# A nanobody interface on a DUF6953 family protein

A phenylalanine on a β-strand is the most distinctive residue of this site on the DUF6953 family protein of *Rhizobium fredii*. Nearby lie an alanine-rich helix and several polar loops. The binder is a nanobody, numbered sequentially along its chain. All structures and outcomes here are computed, and none has been tested experimentally.

Target sequence: MTAKANDVAAWMMDALAADGTLYQDVAASSVADRFGQDFLIINANGNFGLSKAVLAAFNKLSGDNVVWSKSERCWRFRQDYDLPGRQQP

Starting nanobody: EVQLVESGGGVVQPGGSLRLSCAASGSTSGIVYMAWYRQAPGKQRELVALIFSNGNTYSADSVKGRFTISRVNAKDTVYLQMNSLRPEDTALYYCYMLQPRGGSYLQYWGQGTLVTVSS

Backbone model:
Amino acid sequence: MTAKANDVAAWMMDALAADGTLYQDVAASSVADRFGQDFLIINANGNFGLSKAVLAAFNKLSGDNVVWSKSERCWRFRQDYDLPGRQQP
Amino acid sequence: EVQLVESGGGVVQPGGSLRLSCAASGSTSGIVYMAWYRQAPGKQRELVALIFSNGNTYSADSVKGRFTISRVNAKDTVYLQMNSLRPEDTALYYCYMLQPRGGSYLQYWGQGTLVTVSS
Repeated sequence: MTAKANDVAAWMMDALAADGTLYQDVAASSVADRFGQDFLIINANGNFGLSKAVLAAFNKLSGDNVVWSKSERCWRFRQDYDLPGRQQP
Repeated sequence: EVQLVESGGGVVQPGGSLRLSCAASGSTSGIVYMAWYRQAPGKQRELVALIFSNGNTYSADSVKGRFTISRVNAKDTVYLQMNSLRPEDTALYYCYMLQPRGGSYLQYWGQGTLVTVSS
């Protein structure tokens, strides 16, 4: 199970690197299609999100180089002007 | 404005080793994600290994324990050490790097270096 969460996280990194941006809804649908629904959760909005195990693996792998944009609901690579921390407006 | 030059490919017997290099030149400041991909004939390109500028790495399950990605911080050079090579590792290996810049990002691909593992 831990190895499979790492594989999903690596796929997410690959998808992010290909487009520069990875939207949560795209990530959730793609992970479900490629890896199955065990790696998803239903978030507070009723939409699919990634499981805690996948997010933990993704965050550990990317470290400070990837940020979460709350307004865009996406991951993207950190820019020089970003605020400290992973979460960005 | 960044160029990637791969080297180190060749023909090797099963069980052998090769070390691939990818040297980045030009305006390389700010490259944060570096990876090796491979594509065998008739197959989709797949991620082999990646390394972030913070030193974190990942290797695909198919090569875990056999291939190691590393880099030299001062030179923006990325290596793939390939040990215990198998015929199924035969592929064209591509270097990839990503550079965030000005609210966007830039992607760089090498031309590929061929690895042939023949029995």

Each variant is built on, and compared with, the baseline, meaning the best design so far. Mutations always refer to the nanobody.

## The aromatic contacts and their neighbours

In the Y33F/S104G variant, predicted recognition of the target is far poorer. Y33, in CDR1, rests against target M13, A17 and F77, while S104, in CDR3, forms a backbone hydrogen bond to target Q79. The variant has no reliable pose. Losing the tyrosine hydroxyl or loosening the loop with glycine could each be responsible.

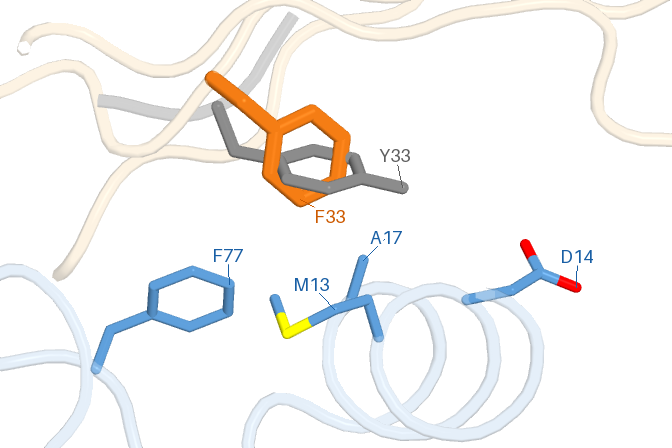
Y33F on the earlier pose near target M13, D14, A17 and F77, with the old side chain gray, the new one orange and target residues blue. Only one of the repeated predictions is pictured each time, with dashes for its possible hydrogen bonds; the description keeps to bonds found in a majority of the models.

Modelling V32I suggests much poorer binding. V32, in CDR1, lies against target F77, and with isoleucine no dependable complex emerges. Since the mutation adds only a methylene group, space here may be tight.

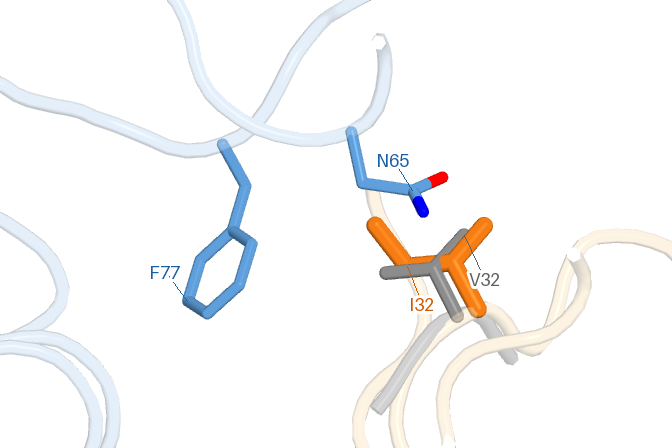
V32I beside target N65 and F77.

Y58F/Y105K is predicted to destabilize the complex severely. Y58, in CDR2, hydrogen-bonds to target D7 and packs against D7, A10 and L61. Y105, in CDR3, covers target G20 and bonds to its backbone. Both hydroxyls disappear and a charge arrives, leaving an uncertain pose that cannot be blamed on either mutation alone.

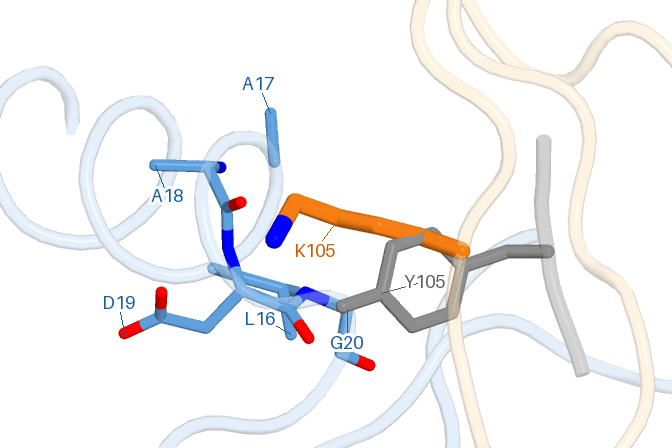
Y105K on the earlier pose, near target A17, A18, D19 and G20.

Following N54L, the nanobody is expected to bind more weakly. N54, in CDR2, only grazes the target from L61 to N65, and the leucine variant cannot be placed with confidence. A hydrophobic group may suit this largely polar edge poorly, although such faint contacts explain little.

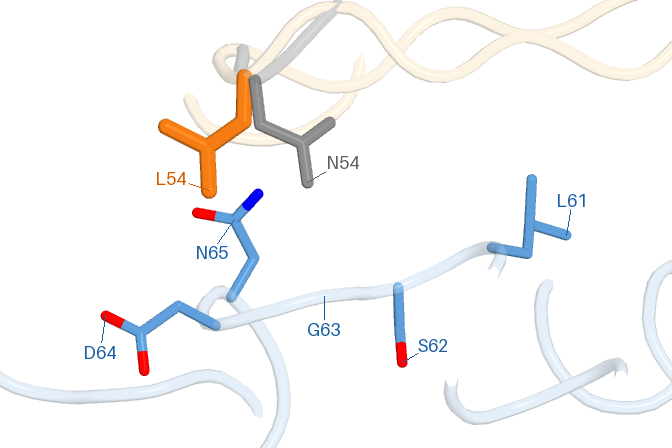
N54L on the earlier pose, alongside target L61 to N65.

## Between F77 and the alanine-rich helix

Compared with the baseline, the nanobody carrying Y33H/Y96H shows a large gain in predicted affinity. The pose shifts. H33 keeps target F77 but gives up M13 and A17. In CDR3, Y96 packed on target A17 and bonded to its backbone, whereas H96 packs on A18 and bonds to the backbones of both alanines.

Framework Y37 trades its bond to the target D14 side chain for backbone bonds to D14 and A18, and also packs on A18. Binder V32 leaves target F77, and binder F52 leaves M13. The smaller polar rings plausibly let the nanobody settle against the end of the helix, where backbone carbonyls are available. This variant becomes the baseline.

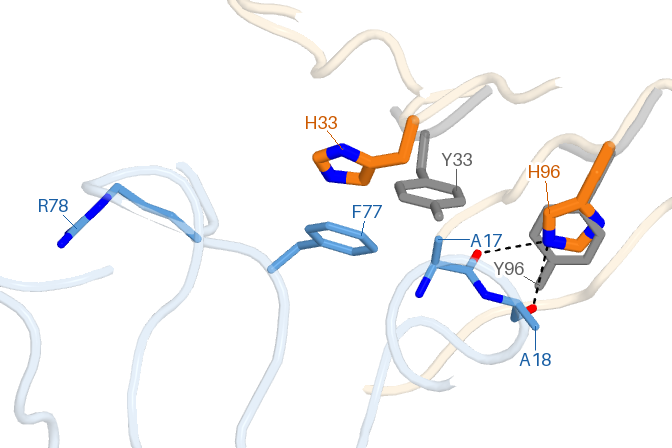
Y33H/Y96H near target A17, A18, F77 and R78, with the old binder laid onto the new pose.

In the H33Y variant, the modelled interaction is greatly weakened. Both rings pack on target F77, so the contacts do not explain the difference. The reversion does show that H96 cannot sustain the gain without H33.

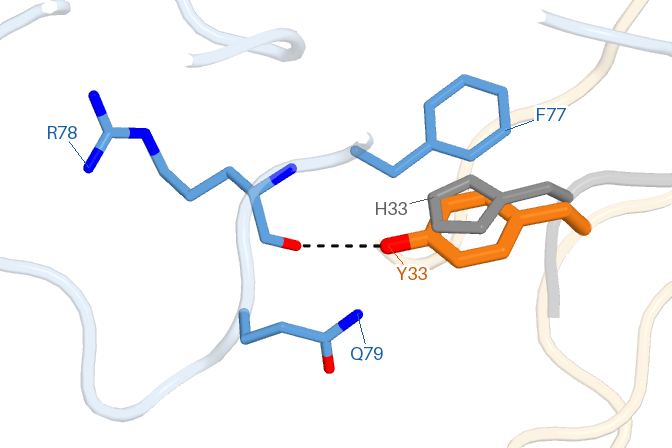
H33Y beside target F77, R78 and Q79.

## CDR2 and the flanking CDR3 contacts

With Y58K, predicted recognition is much poorer. In the shifted pose, Y58 lies on target M13 and L61, and lysine yields no credible complex. A flexible, charged chain is probably a poor substitute for a ring on these hydrophobic side chains.

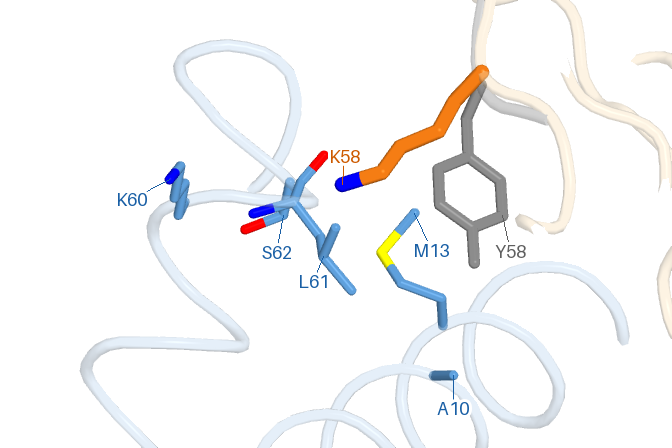
Y58K on the earlier pose, near target A10, M13 and L61.

The calculation for F52H/Q107Y suggests far poorer binding. F52, in CDR2, packs against target N65 and F77, while Q107, in CDR3, hydrogen-bonds to target D19. The pose becomes unreliable, perhaps because the first position turns more polar, the second bulkier, or both.

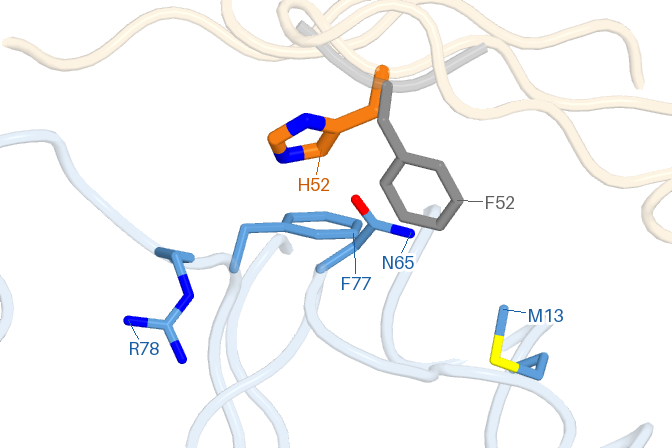
F52H on the earlier pose, near target M13, N65, F77 and R78.

F52Y/N56Y is computed to destabilize the complex strongly. These CDR2 residues both meet target N65, F52 by packing and N56 through a hydrogen bond. No convincing pose remains, and the paired tyrosines may crowd this shared spot.

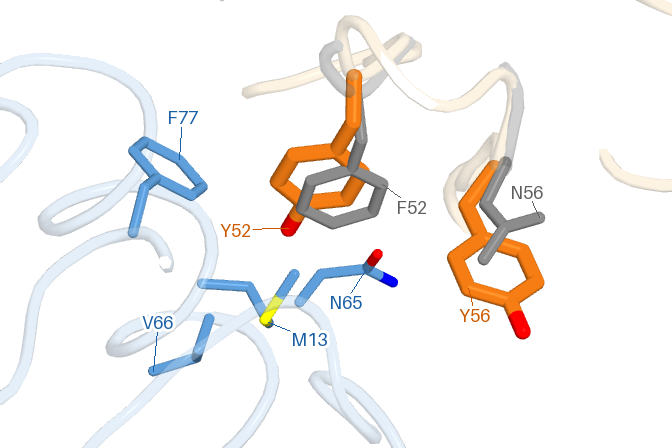
F52Y/N56Y on the earlier pose, around target M13, N65, V66 and F77.

After L50N/N54Y, the nanobody is predicted to bind far more weakly. In CDR2, L50 bridges target A17 and F77, and N54 now hydrogen-bonds to target N65. The variant puts an amide on a nonpolar patch and a large ring at a polar contact. Either could account for its lack of a settled pose.

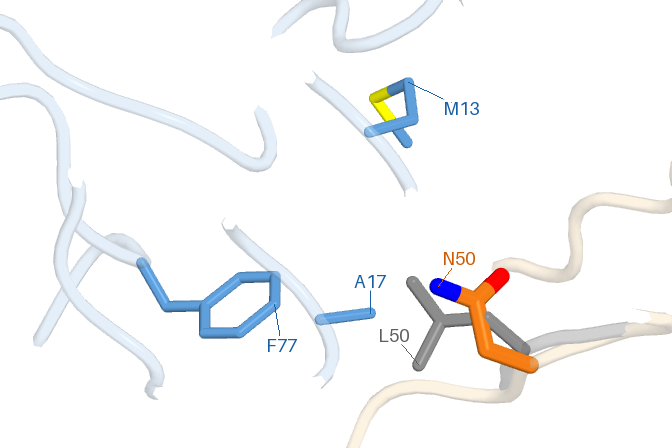
L50N on the earlier pose, near target M13, A17 and F77.

Relative to the baseline, N54D/L98F brings a large loss of predicted affinity. D54 retains the bond to target N65. In CDR3, F98 keeps the leucine's contacts with target D19 and F77 and adds G20.

Elsewhere, binder Y37 gains target A17, but L50 loses it, H96 loses its bond to A18, and Y105 leaves G20. Binder D61 also approaches the like-charged target D7. The larger ring may displace its neighbours, though the new charge at position 54 could also contribute.

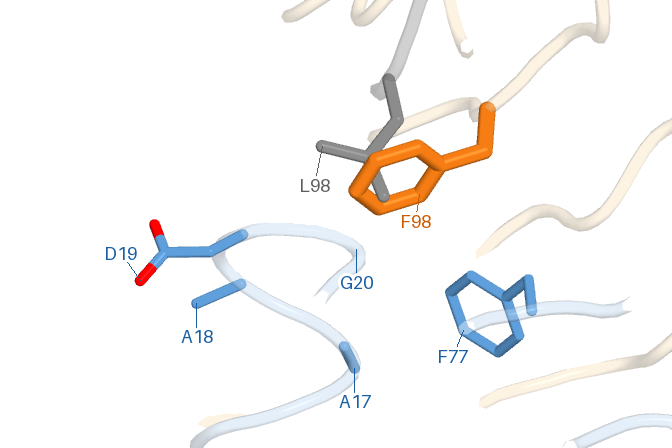
L98F among target A17, A18, D19, G20 and F77.

In the F52Y variant, the computed interaction is weakened. Tyrosine preserves the packing on target N65 and F77, and binder Y105 even gains a bond to the F77 backbone. The new hydroxyl finds no hydrogen-bond partner on the target, so it may cost desolvation without any return.

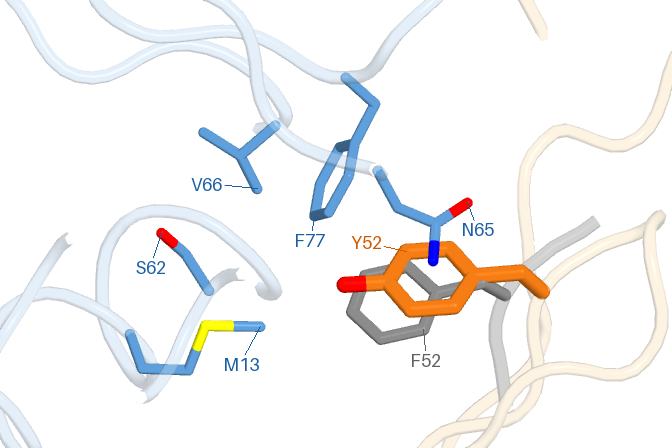
F52Y near target M13, S62, N65 and F77.

## The helix and the N65 edge

For H96Y, predicted recognition is far poorer. Tyrosine keeps the backbone bonds to target A17 and A18 and the packing on A18. However, framework Y37 loses its D14 backbone bond and its A18 packing, and framework Q44 loses a bond to target R34. New contacts from binder V32 to F77 and H33 to A17 do not compensate.

The longer side chain may hold the framework away from the target. Together with H33Y, this reversion shows that the baseline needs both histidines.

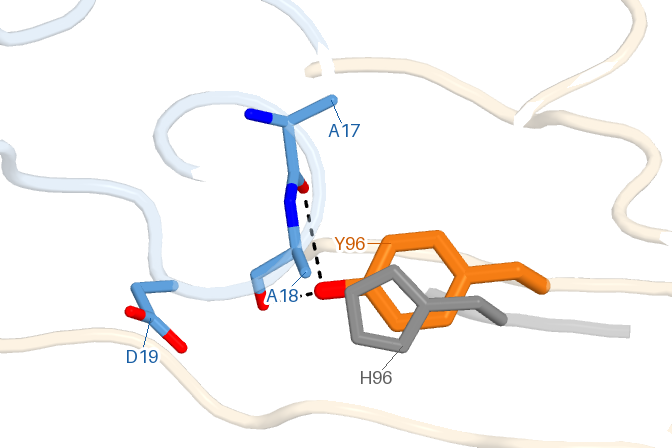
H96Y beside target A17, A18 and D19.

Modelling F52Y/N56H points to much poorer binding. Y52 still packs on target N65 and F77, and H56 still bonds to N65, but the pose shifts and binder L50 loses target A17. The penalty exceeds that of F52Y alone, suggesting that a ring at position 56 adds to the cost.

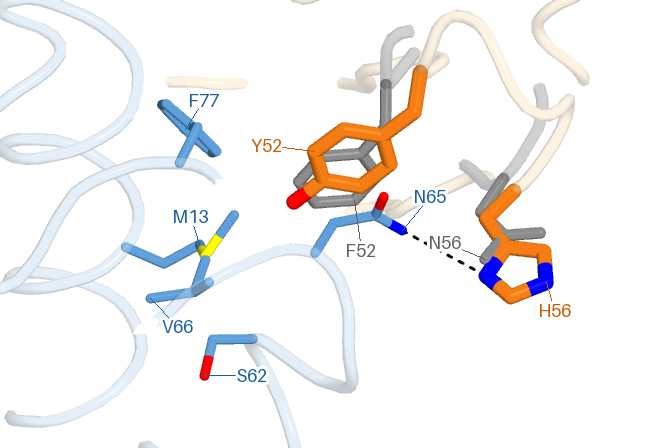
F52Y/N56H around target M13, S62, N65 and F77.

F52A/Y58S is expected to destabilize the complex severely. It removes the ring on target N65 and F77 together with the ring on M13 and L61, and no trustworthy pose results. Alanine and serine are probably too small to cover these surfaces, although their separate effects are unknown.

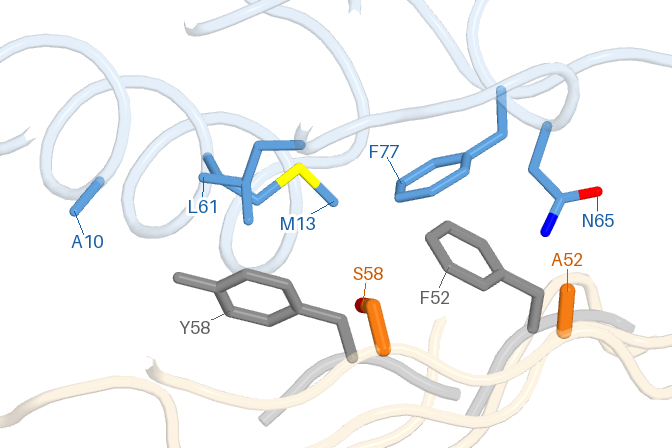
F52A/Y58S near target A10, M13, L61, N65 and F77.

## Around D19 and G20

With N54D/Q107D, the nanobody is predicted to bind far more weakly. The original amides bond to target N65 and D19 respectively, whereas neither aspartate holds a lasting contact. The pose shifts, and binder H33 picks up target A17 as L50 loses it. Repulsion between binder D107 and target D19 is plausible, but this pair does not isolate it.

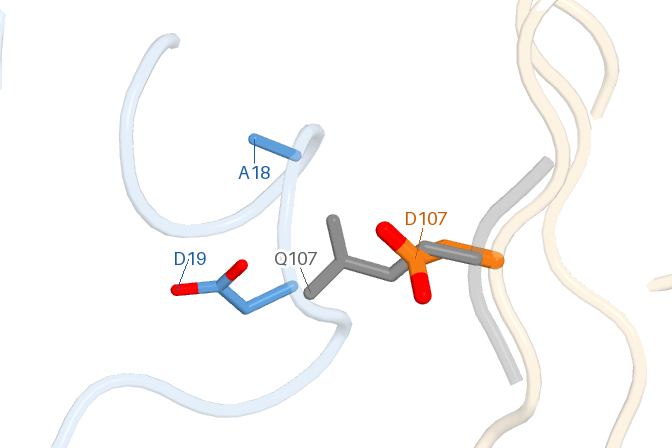
Q107D near target A18 and D19.

Against the baseline, Y105R shows a large loss of computed affinity. Y105 covers target G20 and now hydrogen-bonds to Q79, while arginine gives no well-defined complex. As the earlier variant containing Y105K also hints, a long cation seems ill suited here despite the nearby target D19.

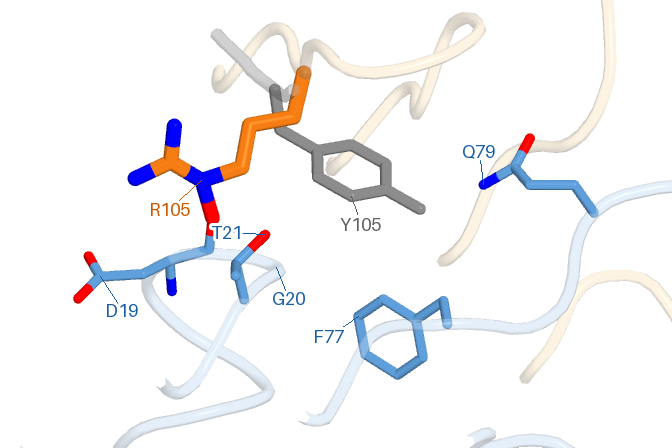
Y105R near target D19, G20, T21, F77 and Q79.

In the Y105I variant, the predicted interaction is strengthened. Isoleucine keeps the packing on target G20 and gives up the Q79 bond. Binder I31 gains target D80, and Y37 and L98 gain A17. Meanwhile, binder L50 loses A17, N54 loses its N65 bond, and L98 leaves D19. A compact hydrophobic group may fit the surface left open by glycine better than tyrosine does. The mutation is retained.

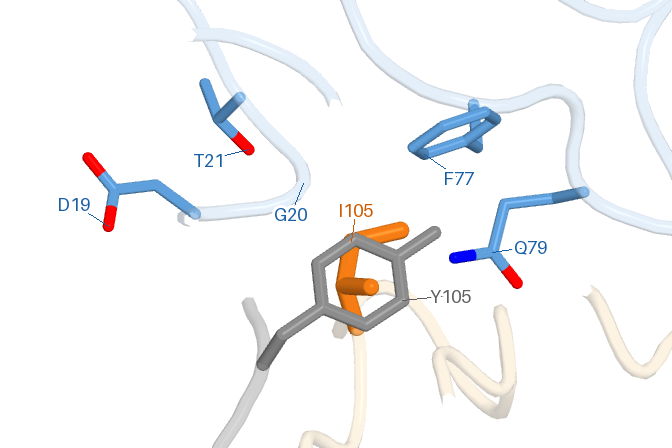
Y105I near target D19, G20, T21, F77 and Q79.

## What the target asks of a binder

The best design is Y33H/Y96H/Y105I. Its interface is modelled with confidence, and its predicted binding is far better than that of the starting nanobody.

Final nanobody: EVQLVESGGGVVQPGGSLRLSCAASGSTSGIVHMAWYRQAPGKQRELVALIFSNGNTYSADSVKGRFTISRVNAKDTVYLQMNSLRPEDTALYYCHMLQPRGGSILQYWGQGTLVTVSS

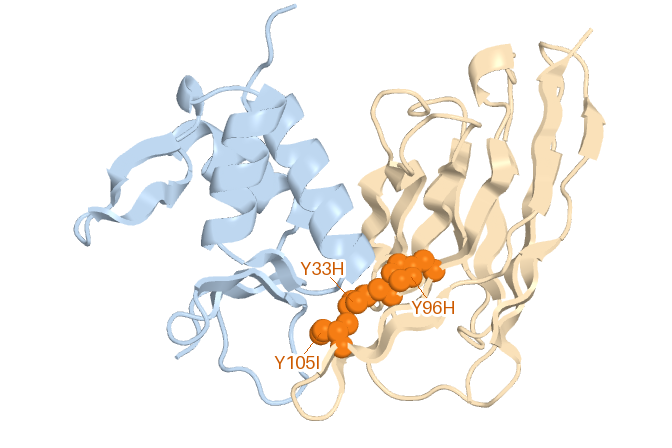
The final complex, with the target pale blue, the binder pale orange and side chains that differ from the start as orange spheres.

The predictions favor surrounding target F77 with histidine at binder position 33, phenylalanine at 52 and leucine at 98, while tyrosine at 58 covers target M13 and L61. At the end of the helix they favor histidine at 96, paired with H33 and bonded to the A17 and A18 backbone. Position 105 does best with a compact hydrophobic residue over target G20, and 107 with its neutral glutamine beside D19, although 107 is only varied in pairs.

Framework Y37, L47 and W109 support the helix contact, Q44 bonds to target R34, and the CDR3 backbone from R101 to S104 holds target Q79. These contacts appear in the model but are not tested individually.

The predictions argue against tyrosine at 33, 52 or 96, lysine at 58, arginine at 105, and leucine or isoleucine replacing N54 or V32 respectively. Less certainly, they also disfavor rings at 56 and acidic residues at 54 and 107. Overall, they favor close nonpolar packing and neutral hydrogen bonds to the target backbone over added bulk or charge.